Editing a nanobody against the bacterial ribosomal silencing factor RsfS

Target sequence: MSSIAGAEPARPRRTVPATTDTHATALAAAREALKKKAADVVVLDLRALTGVCDYFIIATGRTDTQVRAIADQVEEGMKEQGQRVWHVEGHRSGRWVLLDFVDIVVHVFDPDARDLYQLEKLWRDAGREEIADD

Starting nanobody, numbered sequentially: QVQLQESGGGLVQAGGSLRLSCAASGSISSLPQQDWDRQAPGKQRELVATIFARRFPYYADSVKGRFTISRDNAKNTVYLQMNSLKPEDTAVYYCNARLFDEDDDVGDYWGQGTQVTVSS

Folding the sequences together gives this model.
Amino acid sequence: MSSIAGAEPARPRRTVPATTDTHATALAAAREALKKKAADVVVLDLRALTGVCDYFIIATGRTDTQVRAIADQVEEGMKEQGQRVWHVEGHRSGRWVLLDFVDIVVHVFDPDARDLYQLEKLWRDAGREEIADD
Amino acid sequence: QVQLQESGGGLVQAGGSLRLSCAASGSISSLPQQDWDRQAPGKQRELVATIFARRFPYYADSVKGRFTISRDNAKNTVYLQMNSLKPEDTAVYYCNARLFDEDDDVGDYWGQGTQVTVSS
Repeated sequence: MSSIAGAEPARPRRTVPATTDTHATALAAAREALKKKAADVVVLDLRALTGVCDYFIIATGRTDTQVRAIADQVEEGMKEQGQRVWHVEGHRSGRWVLLDFVDIVVHVFDPDARDLYQLEKLWRDAGREEIADD
Repeated sequence: QVQLQESGGGLVQAGGSLRLSCAASGSISSLPQQDWDRQAPGKQRELVATIFARRFPYYADSVKGRFTISRDNAKNTVYLQMNSLKPEDTAVYYCNARLFDEDDDVGDYWGQGTQVTVSS
């Protein structure tokens, strides 16, 4: 990256934490989303496909209000577990809220946005794990 | 409304480099998906690279390691840095943005295309 016009802060470098299990972190985020009744919660394993992050977590809320509530629950629940979000984007609109925890990234969509962006199709080579409410 | 304008195409020898730009005018939501596609004569349009949420790149296998997609948020401009160009990279390159506009309607915006020709 030769220049950062517009003053966007650099994403933290991905260092290997001595004891962090990023799959467990992804599952924790998925469980937090389920606390607000997120639908169609999936975890995509990106470790073999990109160096940008280890996992995507994708979840759906039926309305903008529910999308924001799911995102809020994920942020607060993960914070209580010692996982602070680095960047949150899209919260105001409630159509696609992105929570970037660096090693994992949580995407909360409404149904129309999930269909528009189709991240699962783009990353179809990723290992995919559906997370059901227990 | 979003309008996209490509630039930076041209003729280059194999092994050379080009940098394409896609400048956007109008309002873009905070979370766009922006692509570079290409279409060679007689072939179907194919995805070359994506950047979504302004920071998460994806690359087709045919260009991985040679091309880099990036974004300058202050200029509302997406770039495609193309290194180690090959004759098979010859195509019209199009930029695309997918987003919800200010009226919450689905937006799928395309530029006019810019020609890239790689000579052997």

All structures and binding effects here are predictions from modelled interfaces, not measurements.

Trial 1. Q: Binder Y58, in CDR2, rests against target L122 and W123. Is predicted binding better after Y58→K, or not?
A: Not. It is far worse. The nanobody docks differently, with the lysine reaching target V52, D100 and V102. Losing the ring may unsettle this design's pose.

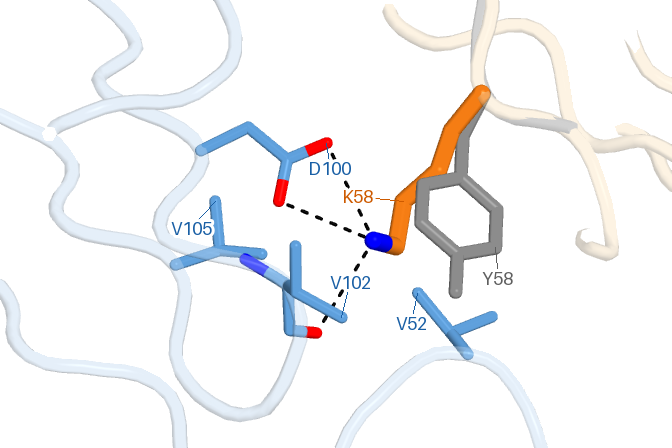
Y58→K near target V52, D100, V102 and V105, with the old side chain gray, the new one orange and target residues blue. In every panel, a dashed line is a polar contact in that particular model; the text counts only contacts that most of the models share.

Trial 2. Q: Binder F52, in CDR2, contacts target F56, W96 and L119. Claim: F52→W improves binding. Agree or disagree?
A: Disagree; predicted binding is far worse, and no reliable pose emerges. The larger ring probably overfills this hydrophobic site.

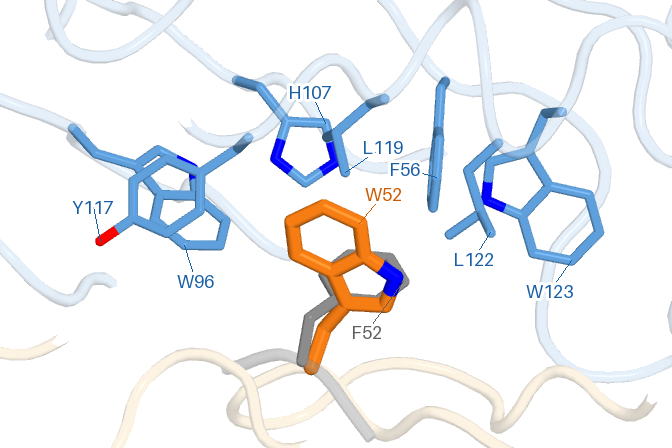
F52→W overlaid on the earlier pose, near target F56, W96, L119 and W123.

Trial 3. Q: Binder L31, in CDR1, touches target E89, W96 and L98, and its backbone hydrogen-bonds to Y117. Binder L99, in CDR3, grazes target L116 and Y117. Should L31→I with L99→V go into affinity maturation?
A: No; the pair severely weakens predicted binding. The pose shifts and neither new residue keeps a steady contact. Branching nearer the backbone may distort the loops, though either edit could be responsible.

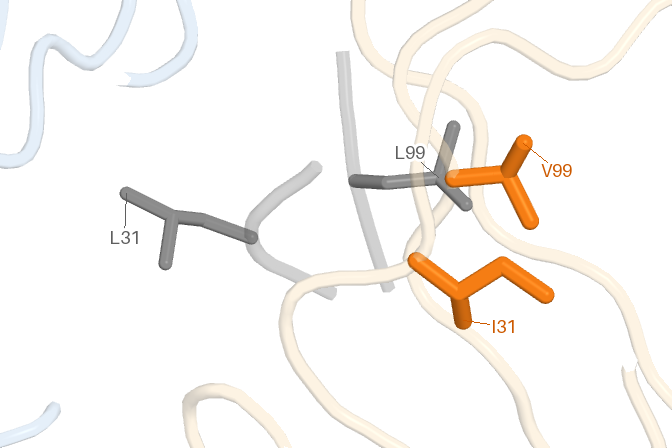
L31→I and L99→V, with no target residue near enough to draw.

Trial 4. Q: Binder Q33, in CDR1, lies against target Y117. Does Q33→R undermine what the current lead does well?
A: No, it builds on it: predicted binding improves, and this becomes the current lead. Arginine keeps the contact and adds a hydrogen bond to Y117's backbone, probably through its longer reach. Binder R98 also meets Y117, while binder R55 loses its salt bridges to target E8 and E89.

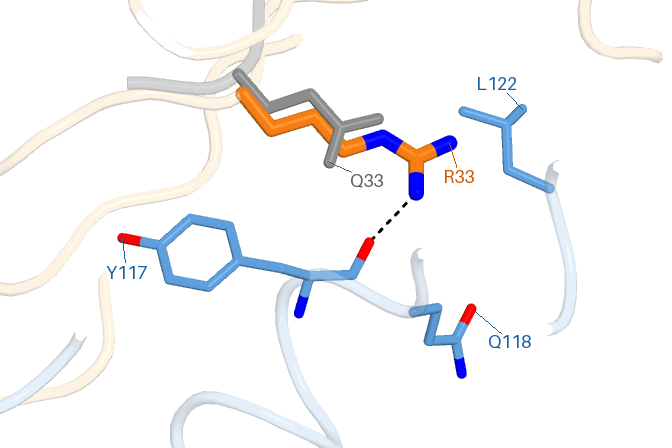
Q33→R beside target Y117, Q118 and L122.

Trial 5. Q: In CDR2, binder T50 touches target L122, binder F52 touches target W96, L119 and L122, and binder F56 touches target V52, L98 and V105. Is predicted binding better after T50→V, F52→N and F56→V?
A: No, it is far worse, with no dependable pose. Removing two rings likely costs too much hydrophobic packing, but this trial cannot separate the edits.

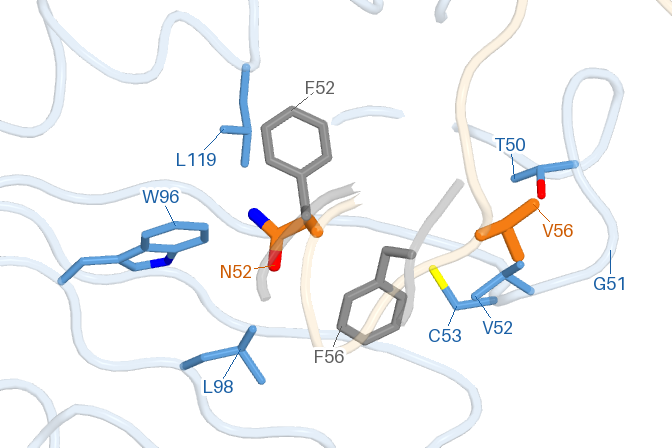
F52→N and F56→V overlaid on the earlier pose, near target V52, W96, L98 and L119.

Trial 6. Q: Binder R98, in CDR3, lies along target L116 and Y117 and hydrogen-bonds to L116's backbone. Claim: the R98→G variant binds better than the current lead. Agree or disagree?
A: Disagree; it is predicted to bind far worse. Glycine makes only a backbone hydrogen bond to Y117. The long side chain's packing probably matters, and glycine may also loosen the loop.

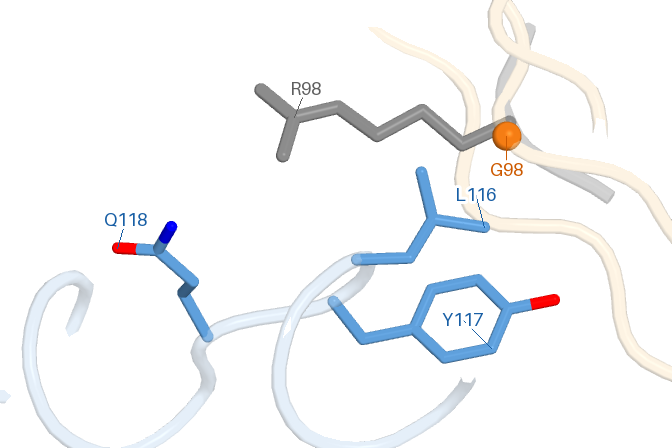
R98→G beside target L116, Y117 and Q118.

Trial 7. Q: In CDR3, binder F100 covers target R95, D112, A113, L116 and Y117, while binder V106 touches L116. Should F100→T with V106→L go into affinity maturation?
A: Yes; the pair boosts predicted binding and becomes the current lead. Threonine hydrogen-bonds to target Y117, and leucine takes over the ring's other contacts. The pose shifts, with binder P32 gaining contacts and L31 losing some. The edits seem complementary, one making room for the other, but neither is tested alone.

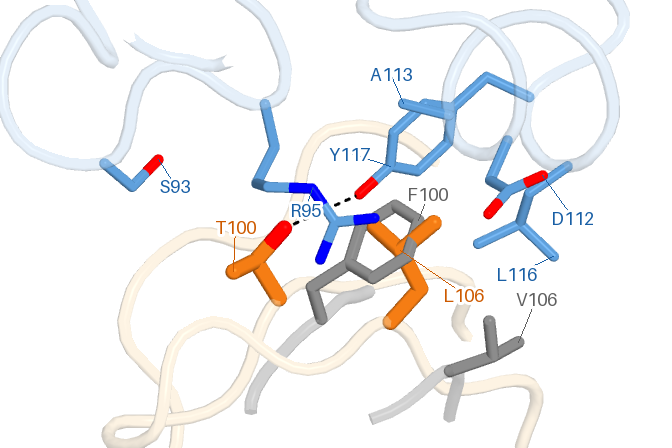
F100→T and V106→L near target R95, D112, A113, L116 and Y117.

Trial 8. Q: Binder Y58 still rests on target L122 and W123. Does Y58→R undermine the current lead?
A: Yes, predicted binding falls sharply and no trustworthy pose remains. As in trial 1, a long, positive side chain seems ill suited here with the neighbouring binder residues as they stand.

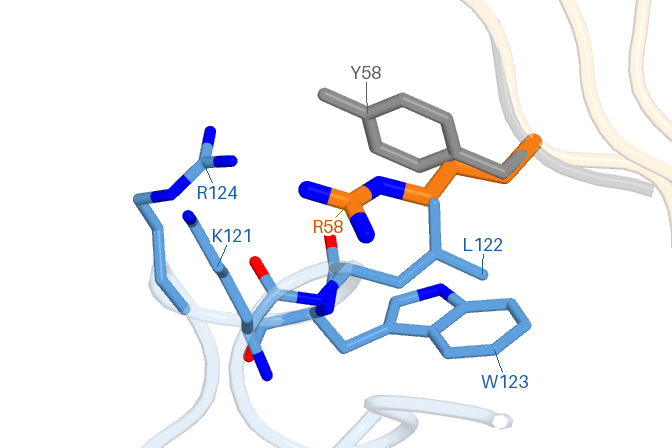
Y58→R overlaid on the earlier pose, near target K121, L122, W123 and R124.

Trial 9. Q: Binder R98 retains its contacts with target L116 and Y117. Is predicted binding better after R98→K?
A: Not better; it is about the same, and the current lead stays. Lysine loses the hydrogen bond but packs against both residues, suggesting that the long side chain matters more than that bond.

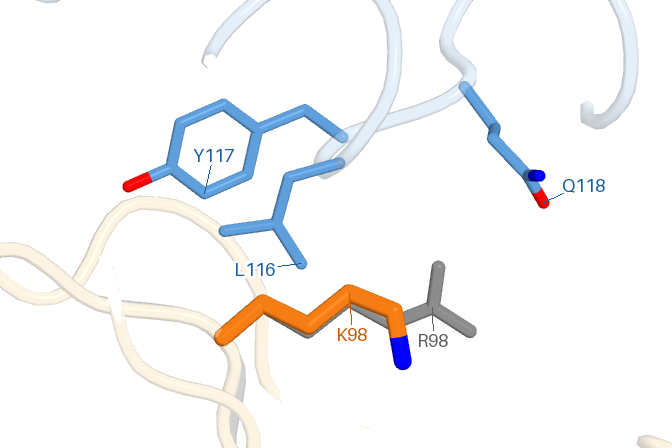
R98→K beside target L116, Y117 and Q118.

Trial 10. Q: Binder F52 now contacts target W96, H107, Y117 and L119; binder Y58 sits on target L122 and W123, and binder R98 on L116 and Y117. Claim: F52→V, Y58→K and R98→K together improve binding. Agree or disagree?
A: Agree; predicted binding is better, and all three enter the current lead. Valine fits against target W96, L119 and W123. K58 keeps tyrosine's contacts, hydrogen-bonds to L122's backbone and forms a salt bridge with target D125. K98 packs as in trial 9, and binder L31 returns to target E89, W96 and L98. The smaller residue at 52 may let CDR2 accommodate the lysine that fares badly in trial 1, but no single edit can be credited.

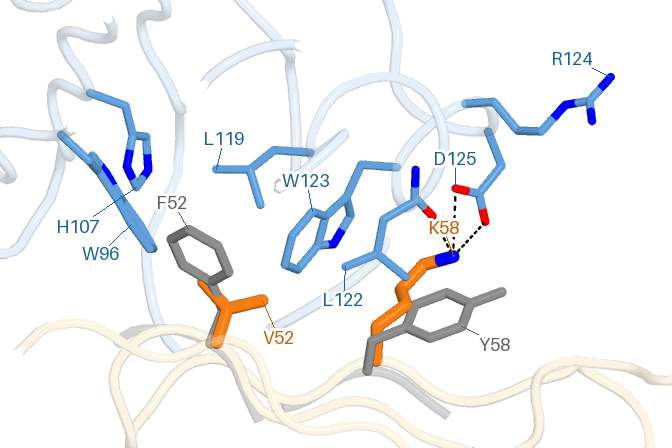
F52→V and Y58→K near target W96, L119, L122, W123 and D125.

Trial 11. Q: Binder F56 nestles against target V52, F56, V105 and W123. Should binder F56→V go into affinity maturation?
A: No; it greatly weakens predicted binding and leaves no credible pose. Valine is probably too small to span this hydrophobic patch, which may also help explain trial 5.

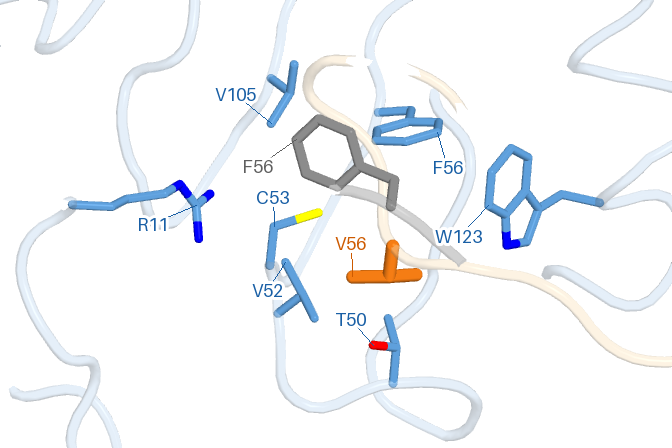
Binder F56→V overlaid on the earlier pose, near target V52, F56, V105 and W123.

Trial 12. Q: Binder A53, in CDR2, brushes target E89, W96 and L98. Binder L106 covers target R95, D112, A113 and L116. Do A53→V and L106→K undermine the current lead?
A: Yes, predicted binding is far worse. In a different pose, the valine meets target V52, F56 and W123, and the lysine has no stable partner. Crowding at 53 or a charge replacing leucine's packing could each be the cause.

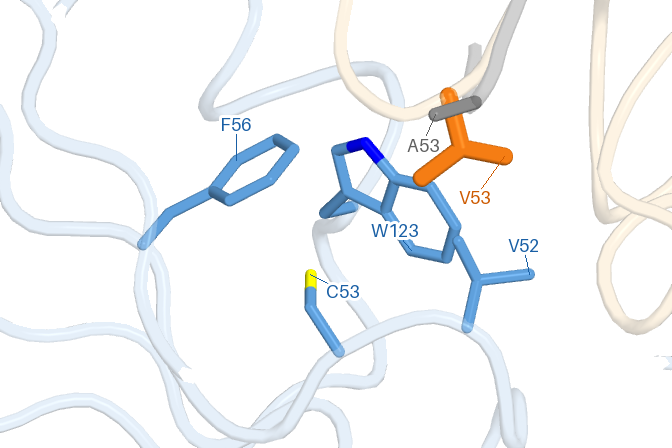
A53→V near target V52, C53, F56 and W123.

Trial 13. Q: In CDR3, binder E102 skims target R92. Binder D104 forms a salt bridge with R92, touches target S93 and hydrogen-bonds through its backbone to R95. Is predicted binding better after E102→L and D104→Y?
A: No, it is far worse, and the pose is uncertain. Trading two acids for hydrophobic side chains probably suits this arginine-bearing surface poorly.

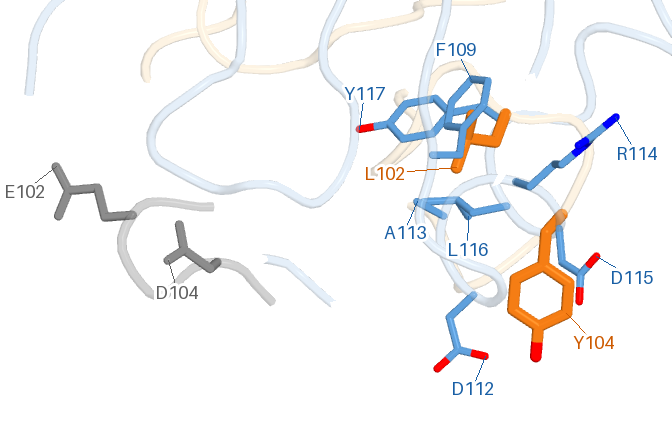
E102→L and D104→Y overlaid on the earlier pose, near target D112, A113, L116 and Y117.

Trial 14. Q: Binder S29, in CDR1, has no lasting target contact, binder D104 pairs with target R92, and neighbouring D105 grazes target R95. Claim: S29→Y, D104→E and D105→E improve binding. Agree or disagree?
A: Disagree; predicted binding is about equal, so the current lead stays. Y29 finds no steady partner and E105 still grazes R95. E104 loses the salt bridge but keeps its S93 and R95 contacts, while binder R55 gains a bridge to target E8. The R92 bridge itself seems dispensable.

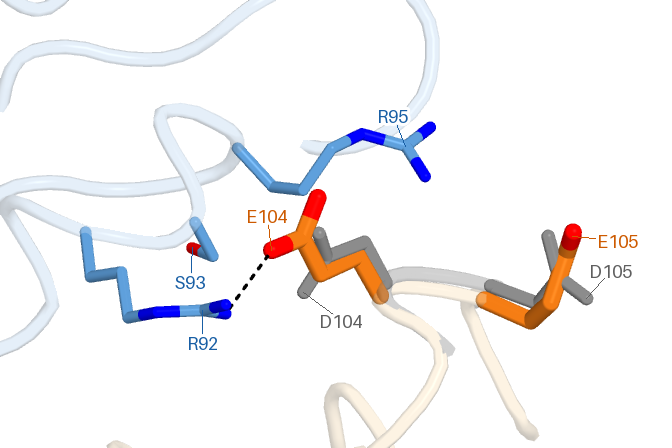
D104→E and D105→E beside target R92, S93 and R95.

Trial 15. Q: Binder K58 engages target L122, W123 and D125. Should K58→A go into affinity maturation?
A: Optional; predicted binding is about the same, and the current lead keeps lysine. Alanine touches only W123, while binder R33 picks up target L122. Lysine's salt bridge and hydrogen bond apparently add little.

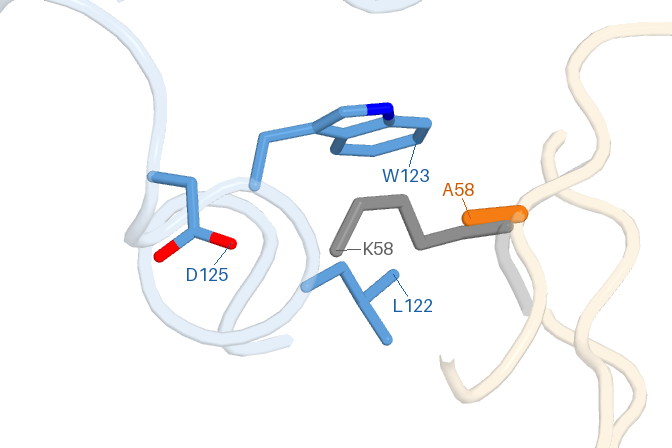
K58→A beside target L122, W123 and D125.

The best design comes from trial 10. It carries Q33→R, F52→V, Y58→K, R98→K, F100→T and V106→L, and is predicted to bind far better than the starting nanobody.

Final sequence: QVQLQESGGGLVQAGGSLRLSCAASGSISSLPRQDWDRQAPGKQRELVATIVARRFPKYADSVKGRFTISRDNAKNTVYLQMNSLKPEDTAVYYCNAKLTDEDDDLGDYWGQGTQVTVSS

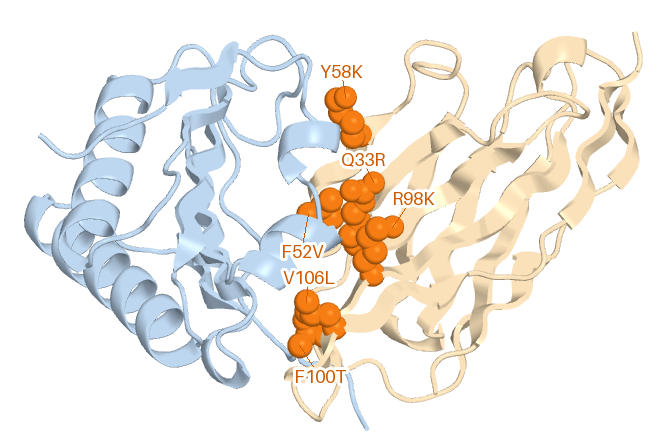
The final complex, with the target pale blue, the binder pale orange and changed side chains as orange spheres.

The predictions favor a binder that covers RsfS's hydrophobic surface and hydrogen-bonds to target Y117. In CDR2, that means phenylalanine at binder 56 and a hydrophobic residue smaller than tryptophan at 52, facing target W96, L119 and W123. Around target L116 and Y117, they favor arginine at binder 33, arginine or lysine at 98, and threonine at 100 paired with leucine at 106. On the weaker evidence of combined edits, they also favor keeping binder L31, A53 and the acids near target R92 and R95. Binder 58 depends on context: lysine and alanine both serve in the final design, whereas lysine and arginine fare badly in earlier ones that retain F52. The clearest edits to avoid are tryptophan at 52, valine at 56 and glycine at 98.